# Substitutions in an antibody Fv against a carrier domain-containing protein

The starting design was an antibody Fv modelled against a largely helical patch of a carrier domain-containing protein. Every structure and binding outcome described here came from computational prediction rather than measurement.

Target: MERNEVLEQLQGIFRSVLNEPELQLNFDMSTNDIDNWDSITNMTIISEIESRYGIHFKMRDIIKSKNVGDMCDVIIRNS

Starting design: VH: QVQLQQSGPRLVRPSQTLSLTCAISGDSVNAEDILWSWIRQSPSRGLEWLGRTLYDDKFYNEYAVSVKSRITVNPDTSRNQFTLQLNSVTPEDTALYYCARSDEEESDFLLDYWGQGTLVTVSS VL: QSALTQPASVSGSPGQSITISCTGTSSDVPGLRYITWYQQHPDKAPKVLLYYVDKRFSGVSSRFSGSKSGNTASLTISGLQAEDQADYHCSSPGFFMQLVFGGGTKLTVL

Predicted complex (target, then binder):
Amino acid sequence: MERNEVLEQLQGIFRSVLNEPELQLNFDMSTNDIDNWDSITNMTIISEIESRYGIHFKMRDIIKSKNVGDMCDVIIRNS
Amino acid sequence: QVQLQQSGPRLVRPSQTLSLTCAISGDSVNAEDILWSWIRQSPSRGLEWLGRTLYDDKFYNEYAVSVKSRITVNPDTSRNQFTLQLNSVTPEDTALYYCARSDEEESDFLLDYWGQGTLVTVSS
Amino acid sequence: QSALTQPASVSGSPGQSITISCTGTSSDVPGLRYITWYQQHPDKAPKVLLYYVDKRFSGVSSRFSGSKSGNTASLTISGLQAEDQADYHCSSPGFFMQLVFGGGTKLTVL
Repeated sequence: MERNEVLEQLQGIFRSVLNEPELQLNFDMSTNDIDNWDSITNMTIISEIESRYGIHFKMRDIIKSKNVGDMCDVIIRNS
Repeated sequence: QVQLQQSGPRLVRPSQTLSLTCAISGDSVNAEDILWSWIRQSPSRGLEWLGRTLYDDKFYNEYAVSVKSRITVNPDTSRNQFTLQLNSVTPEDTALYYCARSDEEESDFLLDYWGQGTLVTVSS
Repeated sequence: QSALTQPASVSGSPGQSITISCTGTSSDVPGLRYITWYQQHPDKAPKVLLYYVDKRFSGVSSRFSGSKSGNTASLTISGLQAEDQADYHCSSPGFFMQLVFGGGTKLTVL
């Protein structure tokens, strides 16, 4: 999978979970950049990613992820 | 077989530091995909997760918000153990302390092996 | 931060089924897919029974089953036996993926 393809799919998930239909996601965004992306909504986002891609986010992957780009890389590495 | 053996003083005076050790056999404190936690249990608060350490090229530590200002977890690869240090203790820190393990291949939140428990009393 | 609410005690007779609930707030719902259940006999460390809501840990009897609905997870013990008398704890990740436990439930087998 291409990194940009994953980004587009994550944008759909983020828009739905965060109720932000106009959100434009980029690789450098973190929880500091999106007001309603917090620890609770992050758990929902991770759950949706796990369902869509049939993967499991390990605790180490969650702790080490600083931004959307890191999440994309976890998805690509585990798909 | 993985075994966790705890040690440390059982009586600590208020304002001092509680220090406990969890020695590991049958596994390594820097093992891939393994998390090492400290948990305590008291009648008033039940089971309470305190913090964890894990190794991935270096050690990463995470601490419960309630104790974050007072806690340190120290892994030691040469002795194959990890320690809990809790500073500035009060009688409310009196509890049965456990160390425990999680295997990320099974579940990050599953504590599959536990130490025997150490009852620590904080009293004058 | 949320605490998971369990009934303080439940009781049942040998051969019956009982259910122990573990209830969070609406903000706890995403974490409930990771619910883990532990059994703790007196003076012993907890032992895992179930994880991911309904997956049995190795060696755990099929008499133990789990489910969730909304903000409540449930542990069901069928064919109740005397050795099931113990404390039962649920846990899930909370804020910042930090582990949270329920208050515990004492099961009495009468």

Residues were numbered sequentially along each chain. VH covered the target from His56 to Lys64, facing Lys58, Arg60 and Lys64 with acidic side chains, while VH Leu35 and Phe109 lay against the target's Met59. VL rested on the helix carrying Ser39, Ile40 and Met43, and VL Arg33 and Tyr34 made polar contacts with the target's Glu50. This design was the first parent sequence, and a mutant replaced the parent only by outperforming it in silico.

## VL F96D

VL Phe96, which lay against the target's Ser39 from CDR-L3, was changed to aspartate. Predicted affinity held steady, and the parent sequence was kept. Aspartate touched the same serine, suggesting that this contact did not need an aromatic ring.

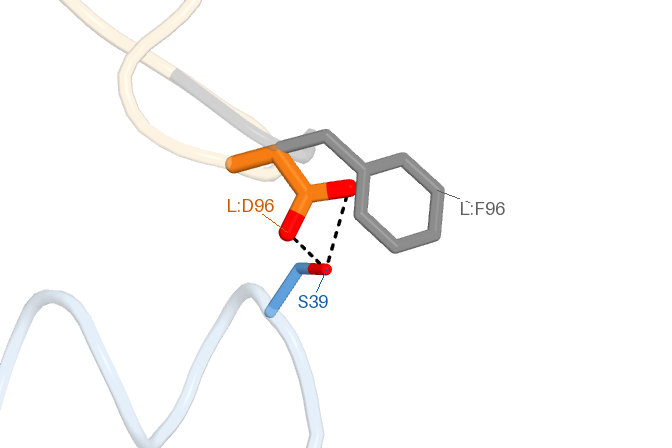
VL F96D is shown beside target Ser39, with the old side chain gray, the new one orange and the target blue. Dashes in these pictures mark polar contacts in a single prediction; some don't hold up in repeat predictions, and the text doesn't count them.

## VH E104M

Methionine replaced VH Glu104 in CDR-H3, which hydrogen-bonded to the backbone of target Met59 and Arg60 and formed a salt bridge with Arg60. The modelled interaction got weaker. The mutant could not be placed reliably, but methionine lacks a carboxylate and probably could not reproduce those polar bonds.

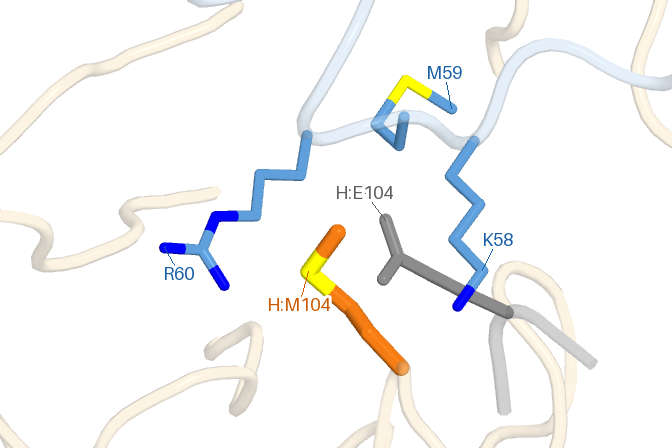
VH E104M is shown with target Lys58, Met59 and Arg60.

## VH E104K and VL P30A

The same VH glutamate became lysine, while VL Pro30, resting on target Met43 and Thr44 from CDR-L1, became alanine. This mutant underperformed in silico and gave no dependable pose. Lysine may have been repelled by the target's Lys58 and Arg60, although the two substitutions could not be judged separately.

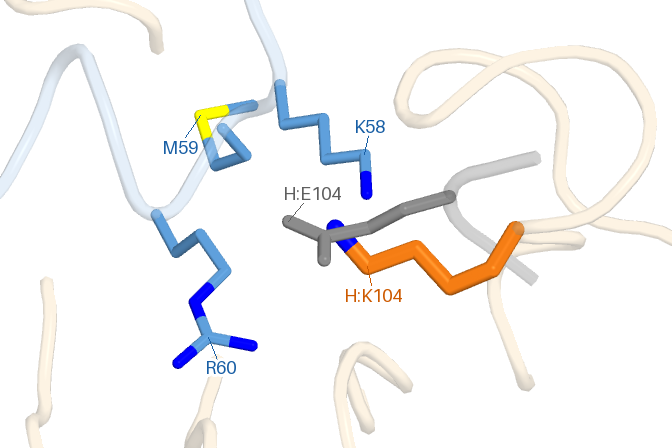
VH E104K appears beside target Lys58, Met59 and Arg60.

## VL P93V

In CDR-L3, valine replaced VL Pro93, a neighbor of target Met43. Predicted binding was about the same, so proline stayed. Valine made no consistent contact with the target, implying that the proline's contact contributed little.

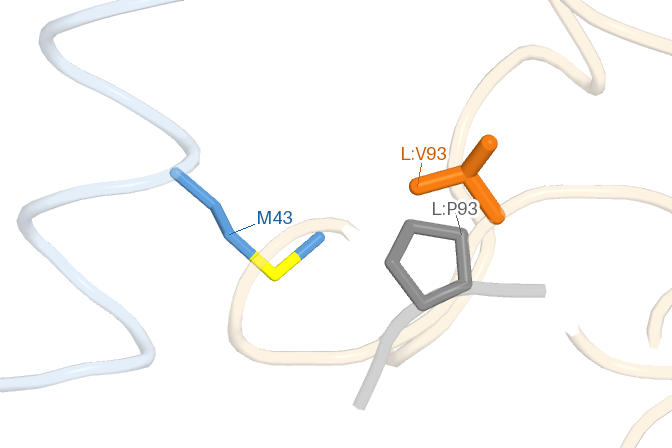
VL P93V is drawn with target Met43.

## VL F95I

VL Phe95 in CDR-L3, which leaned on target Ile40, became isoleucine. Predicted affinity was essentially unchanged, and the substitution was not kept. Isoleucine only grazed target Met43, while VL Phe96 took up contact with Ile40. Gains and losses across the interface may have cancelled out.

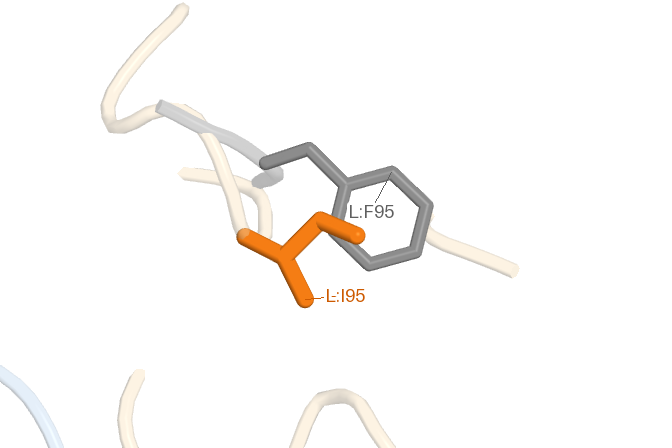
VL F95I is shown with the old binder laid onto the new pose and no target residue close enough to draw.

## VL F95G

Glycine was placed at VL position 95, removing the ring that met target Ile40. Predicted affinity rose sharply, and this mutant became the parent sequence. Gly95 hardly reached target Ser39 and Ile40, while VH Glu104 gained a backbone hydrogen bond with target His56. Less bulk or a more flexible loop may have let the Fv settle better, though the contacts alone did not explain so large a gain.

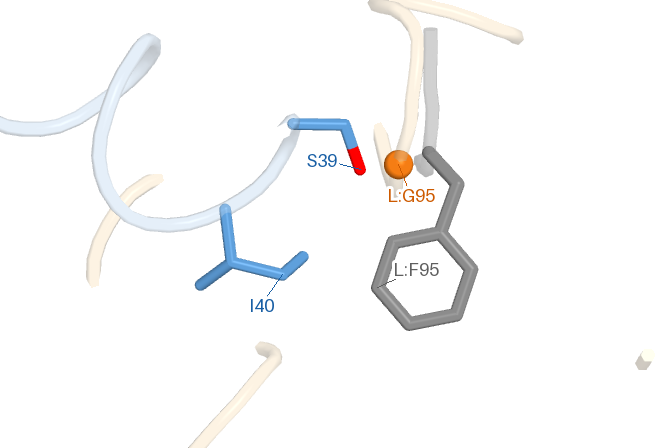
VL F95G is shown near target Ser39 and Ile40.

## VH D108S

Serine replaced VH Asp108 in CDR-H3, which lay against target Lys58 and Met59 and hydrogen-bonded to His56 and the Met59 backbone. The modelled interaction got stronger, and D108S was carried forward.

Serine only brushed target Phe57, Lys58 and Met59. The target's Arg60 gained a salt bridge with VH Glu32 and lost its bonds to VH Glu104. Burying a charge in an already acidic loop may have cost more than the aspartate's hydrogen bonds repaid.

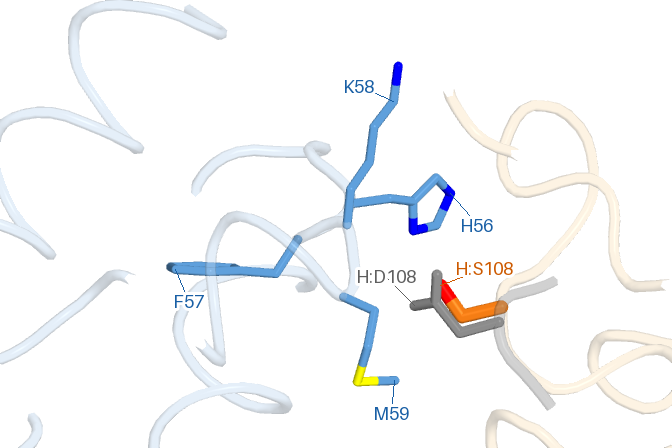
VH D108S appears with target His56, Phe57, Lys58 and Met59.

## VH R52I

VH Arg52 in CDR-H2, by now touching target Met59, was changed to isoleucine. Predicted binding was weaker. Isoleucine still met Met59, but target Arg60 lost its salt bridge with VH Glu32 and its packing with VH Asp56. The arginine may therefore have helped position the surrounding loops.

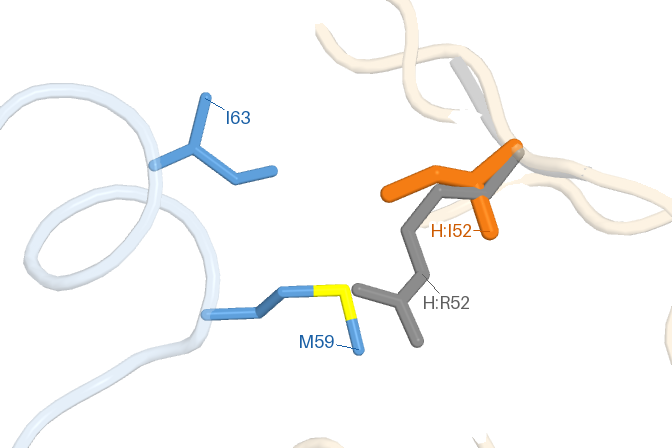
VH R52I is shown with target Met59 and Ile63, the old binder laid onto the new pose.

## VL G31Y

Tyrosine replaced VL Gly31 in CDR-L1, which made only glancing contact with target Met43. Predicted affinity fell. The ring settled against Met43 and hydrogen-bonded to the target's Ile40 backbone, but VH Arg52 left target Met59 and VL Met97 left target Ile46. Making room for tyrosine apparently disturbed packing elsewhere.

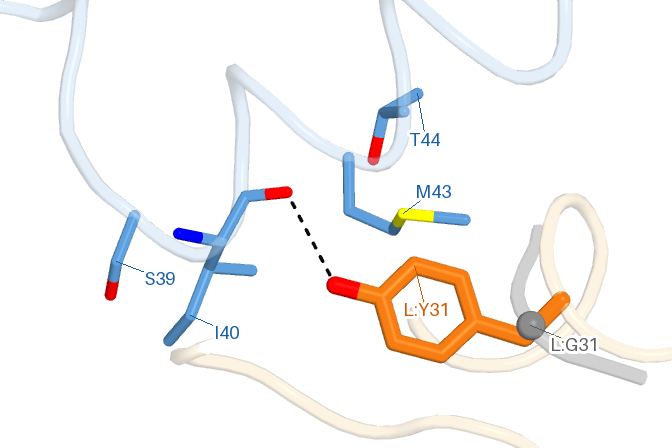
VL G31Y is drawn among target Ser39, Ile40, Met43 and Thr44.

## VL P30Q and VL Y34H

In CDR-L1, VL Pro30, resting on target Thr44, became glutamine, and VL Tyr34, which touched and hydrogen-bonded to target Glu50, became histidine. The pair underperformed in silico. Glutamine only skimmed Thr44, and histidine kept the hydrogen bond without the packing. A looser fit along the helix was a plausible cause, with neither substitution singled out.

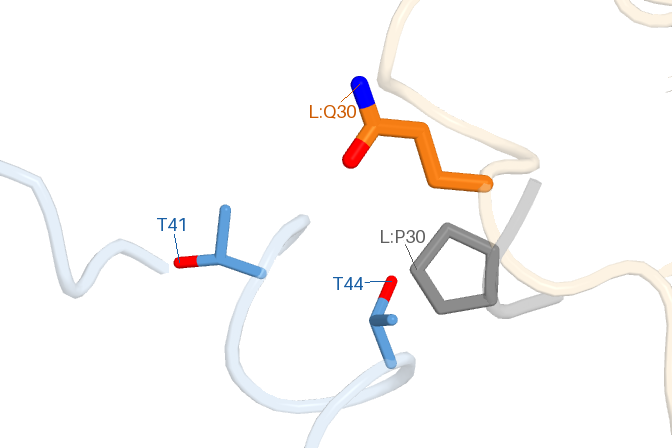
VL P30Q is shown with target Thr41 and Thr44, the old binder laid onto the new pose.

## VH S108V

VH Ser108, in light contact with target Phe57, Lys58 and Met59, was exchanged for valine. The modelled interaction got weaker. Valine pressed against Met59, while VH Phe109 lost its own contact there. A branched, nonpolar side chain may have crowded a spot better suited to a small, polar one.

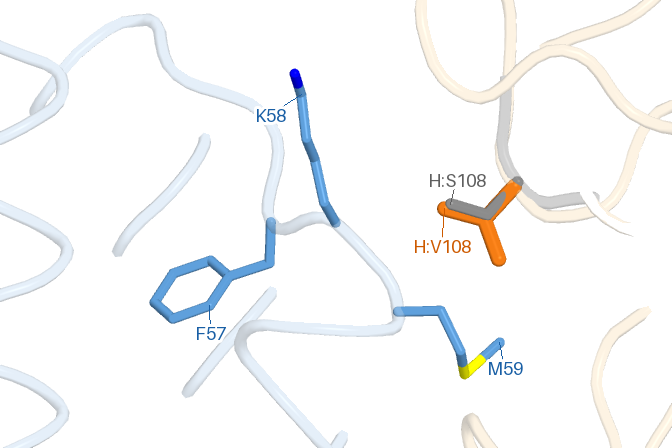
VH S108V appears beside target Phe57, Lys58 and Met59.

## VH F109W and VL G95V

VH Phe109 in CDR-H3, lying on target Met59, became tryptophan, and VL Gly95, just within reach of target Ser39 and Ile40, became valine. Predicted affinity rose, and both substitutions entered the parent sequence.

Tryptophan spanned target Met43 and Met59, and valine met Ile40. VL Tyr34 also reached Met43, while VL Pro93 and Met97 lost it. A broad aromatic face suits flexible methionine side chains, and valine may have added hydrophobic contact without the bulk of phenylalanine or isoleucine. Neither substitution could be credited alone.

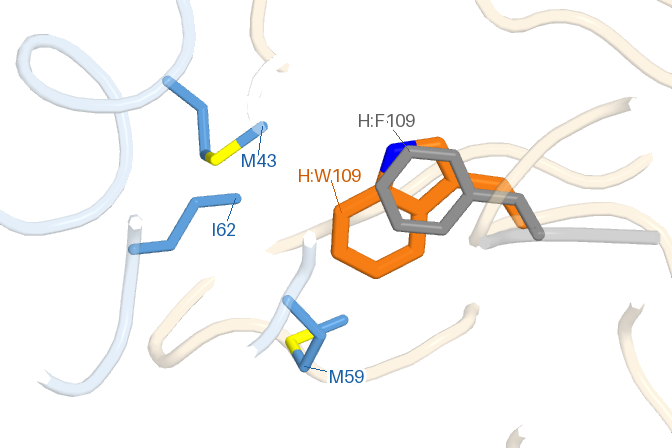
VH F109W is shown with target Met43, Met59 and Ile62.

## VH D56A and VH E104V

Alanine replaced VH Asp56 in CDR-H2, which touched target Arg60 and formed a salt bridge with Lys64. Valine replaced VH Glu104, which lay against target Lys58 and Met59 and still hydrogen-bonded to the Met59 backbone. Predicted binding was much weaker, and no trustworthy pose emerged. Removing two acids opposite a basic surface was the likely cause. Their shares were unresolved, but every mutant lacking Glu104 had lost a reliable pose.

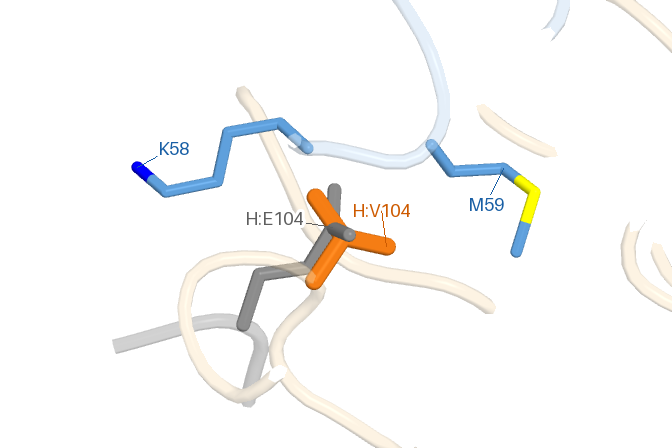
VH E104V is shown with target Lys58 and Met59, the mutant laid onto the parent's pose.

## VH W109Y and VL F96N

VH Trp109, bridging target Met43 and Met59, became tyrosine, while VL Phe96, which touched target Ser39 and made a backbone hydrogen bond with it, became asparagine. Predicted affinity fell. Tyrosine reached only Met59, asparagine scarcely met Ser39, and VL Val95 lost target Ile40. The earlier tolerance of F96D hinted that the smaller ring at VH 109 mattered more, but that comparison involved a different parent.

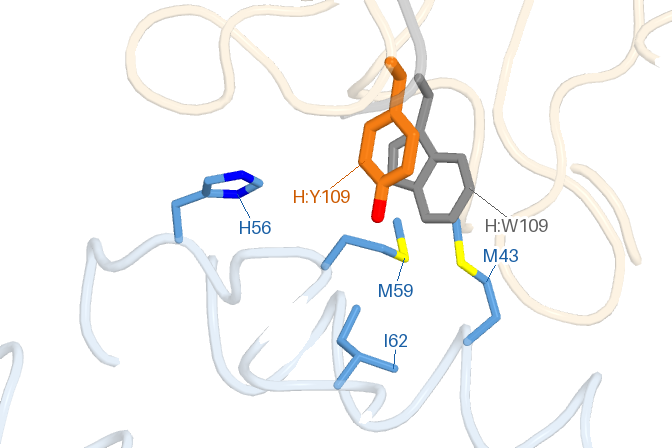
VH W109Y is drawn with target Met43, His56, Met59 and Ile62.

## VH S108D

VH Ser108, now only brushing target Phe57 and Met59, was returned to aspartate. The mutant underperformed in silico by a wide margin. Aspartate again touched target Lys58 and Met59 and bonded to the Met59 backbone, and VH Glu104 regained its bonds to target Arg60. However, VH Asp33 lost its salt bridge with Arg60, and VH Leu54 and Glu104 stopped packing against Met59. As before, a charge here seemed to cost more than its contacts returned.

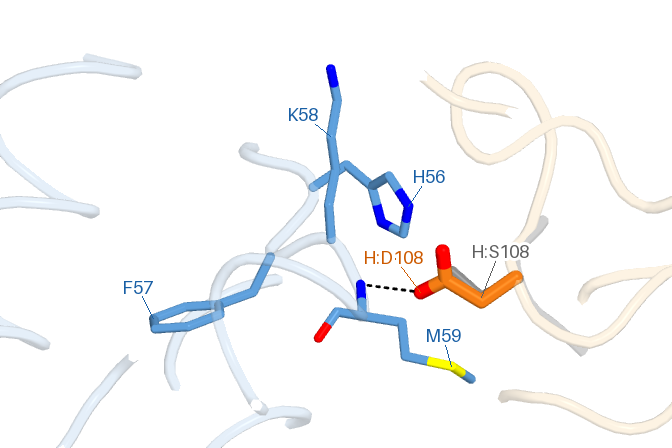
VH S108D appears with target His56, Phe57, Lys58 and Met59.

## VH D56S and VL M97F

Serine replaced VH Asp56, the partner of target Arg60 and Lys64, and phenylalanine replaced VL Met97 in CDR-L3, which touched target Ile62. The modelled interaction got weaker. Serine hydrogen-bonded to Lys64, and phenylalanine contacted target Met43, Ile46, Met59 and Ile62, but VH Trp109 and VL Tyr34 lost Met43. The new ring may have displaced useful neighbors, or the acid may have been missed.

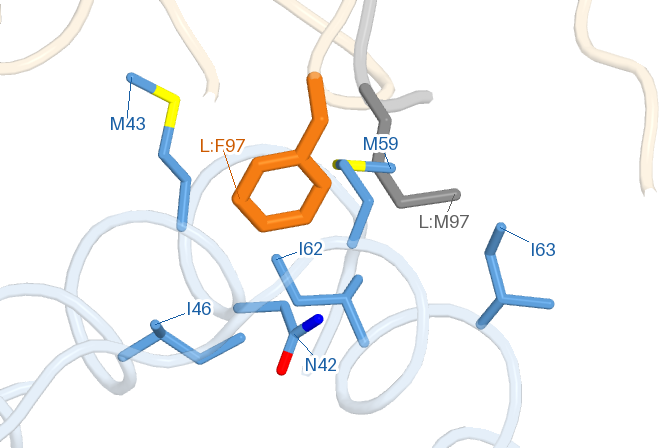
VL M97F is shown among target residues including Met43, Ile46, Met59 and Ile62.

## VL D28E

VL Asp28 in CDR-L1, at the fringe of target Ile40, was lengthened to glutamate. Predicted affinity stayed level, and the parent sequence was retained. Glutamate kept the same charge and the same faint contact, which probably explained the result.

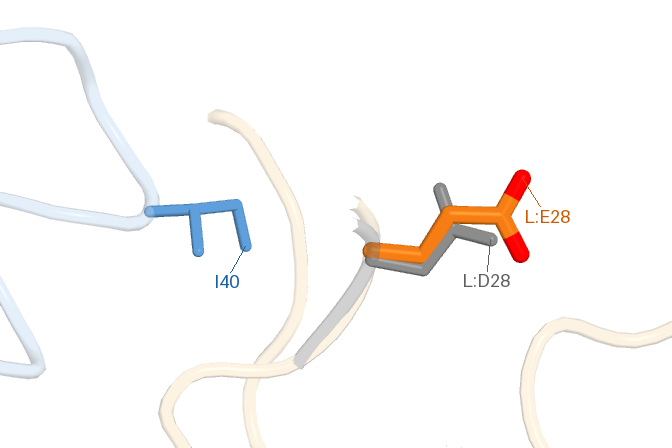
VL D28E is drawn beside target Ile40.

## The final design

The best design differed from the start by VH D108S, VH F109W and VL F95V, the last reached by way of glycine. Its predicted binding was much stronger than that of the starting design, and its interface was modelled with confidence.

Final design: VH: QVQLQQSGPRLVRPSQTLSLTCAISGDSVNAEDILWSWIRQSPSRGLEWLGRTLYDDKFYNEYAVSVKSRITVNPDTSRNQFTLQLNSVTPEDTALYYCARSDEEESSWLLDYWGQGTLVTVSS VL: QSALTQPASVSGSPGQSITISCTGTSSDVPGLRYITWYQQHPDKAPKVLLYYVDKRFSGVSSRFSGSKSGNTASLTISGLQAEDQADYHCSSPGVFMQLVFGGGTKLTVL

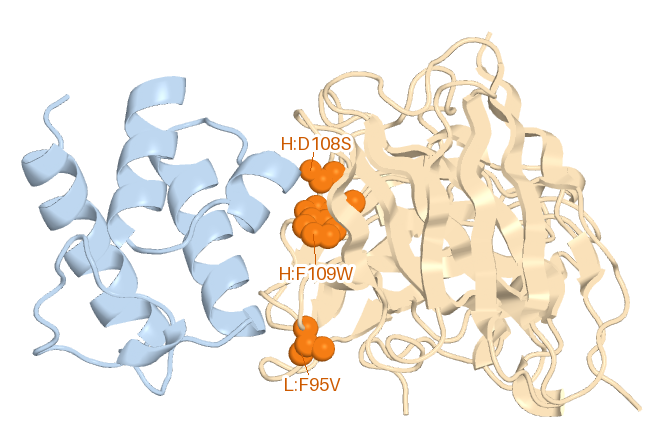
The whole final complex is shown with the target pale blue, the binder pale orange and the side chains that differ from the start as orange spheres.

## What the predictions favored against this target

The predictions favored acidic side chains opposite the target's Lys58, Arg60 and Lys64, supplied by VH Asp33, Asp56 and Glu105. They also favored keeping VH Glu104, whose hydrogen bond to the target's Met59 backbone persisted from the starting design to the final one.

Against the hydrophobic patch, they favored tryptophan at VH 109, spanning target Met43 and Met59, together with a compact residue at VL 95 beside target Ile40. VH Arg52 and Leu54 flanked Met59, while VL Arg33 and Tyr34 held target Glu50. At VH 108, small, neutral serine was preferred.

They disfavored aspartate or valine at VH 108, isoleucine at VH 52, tyrosine at VL 31 and every tested replacement of VH Glu104. Extra contacts at one position were a poor guide to predicted affinity when they came at the expense of packing elsewhere.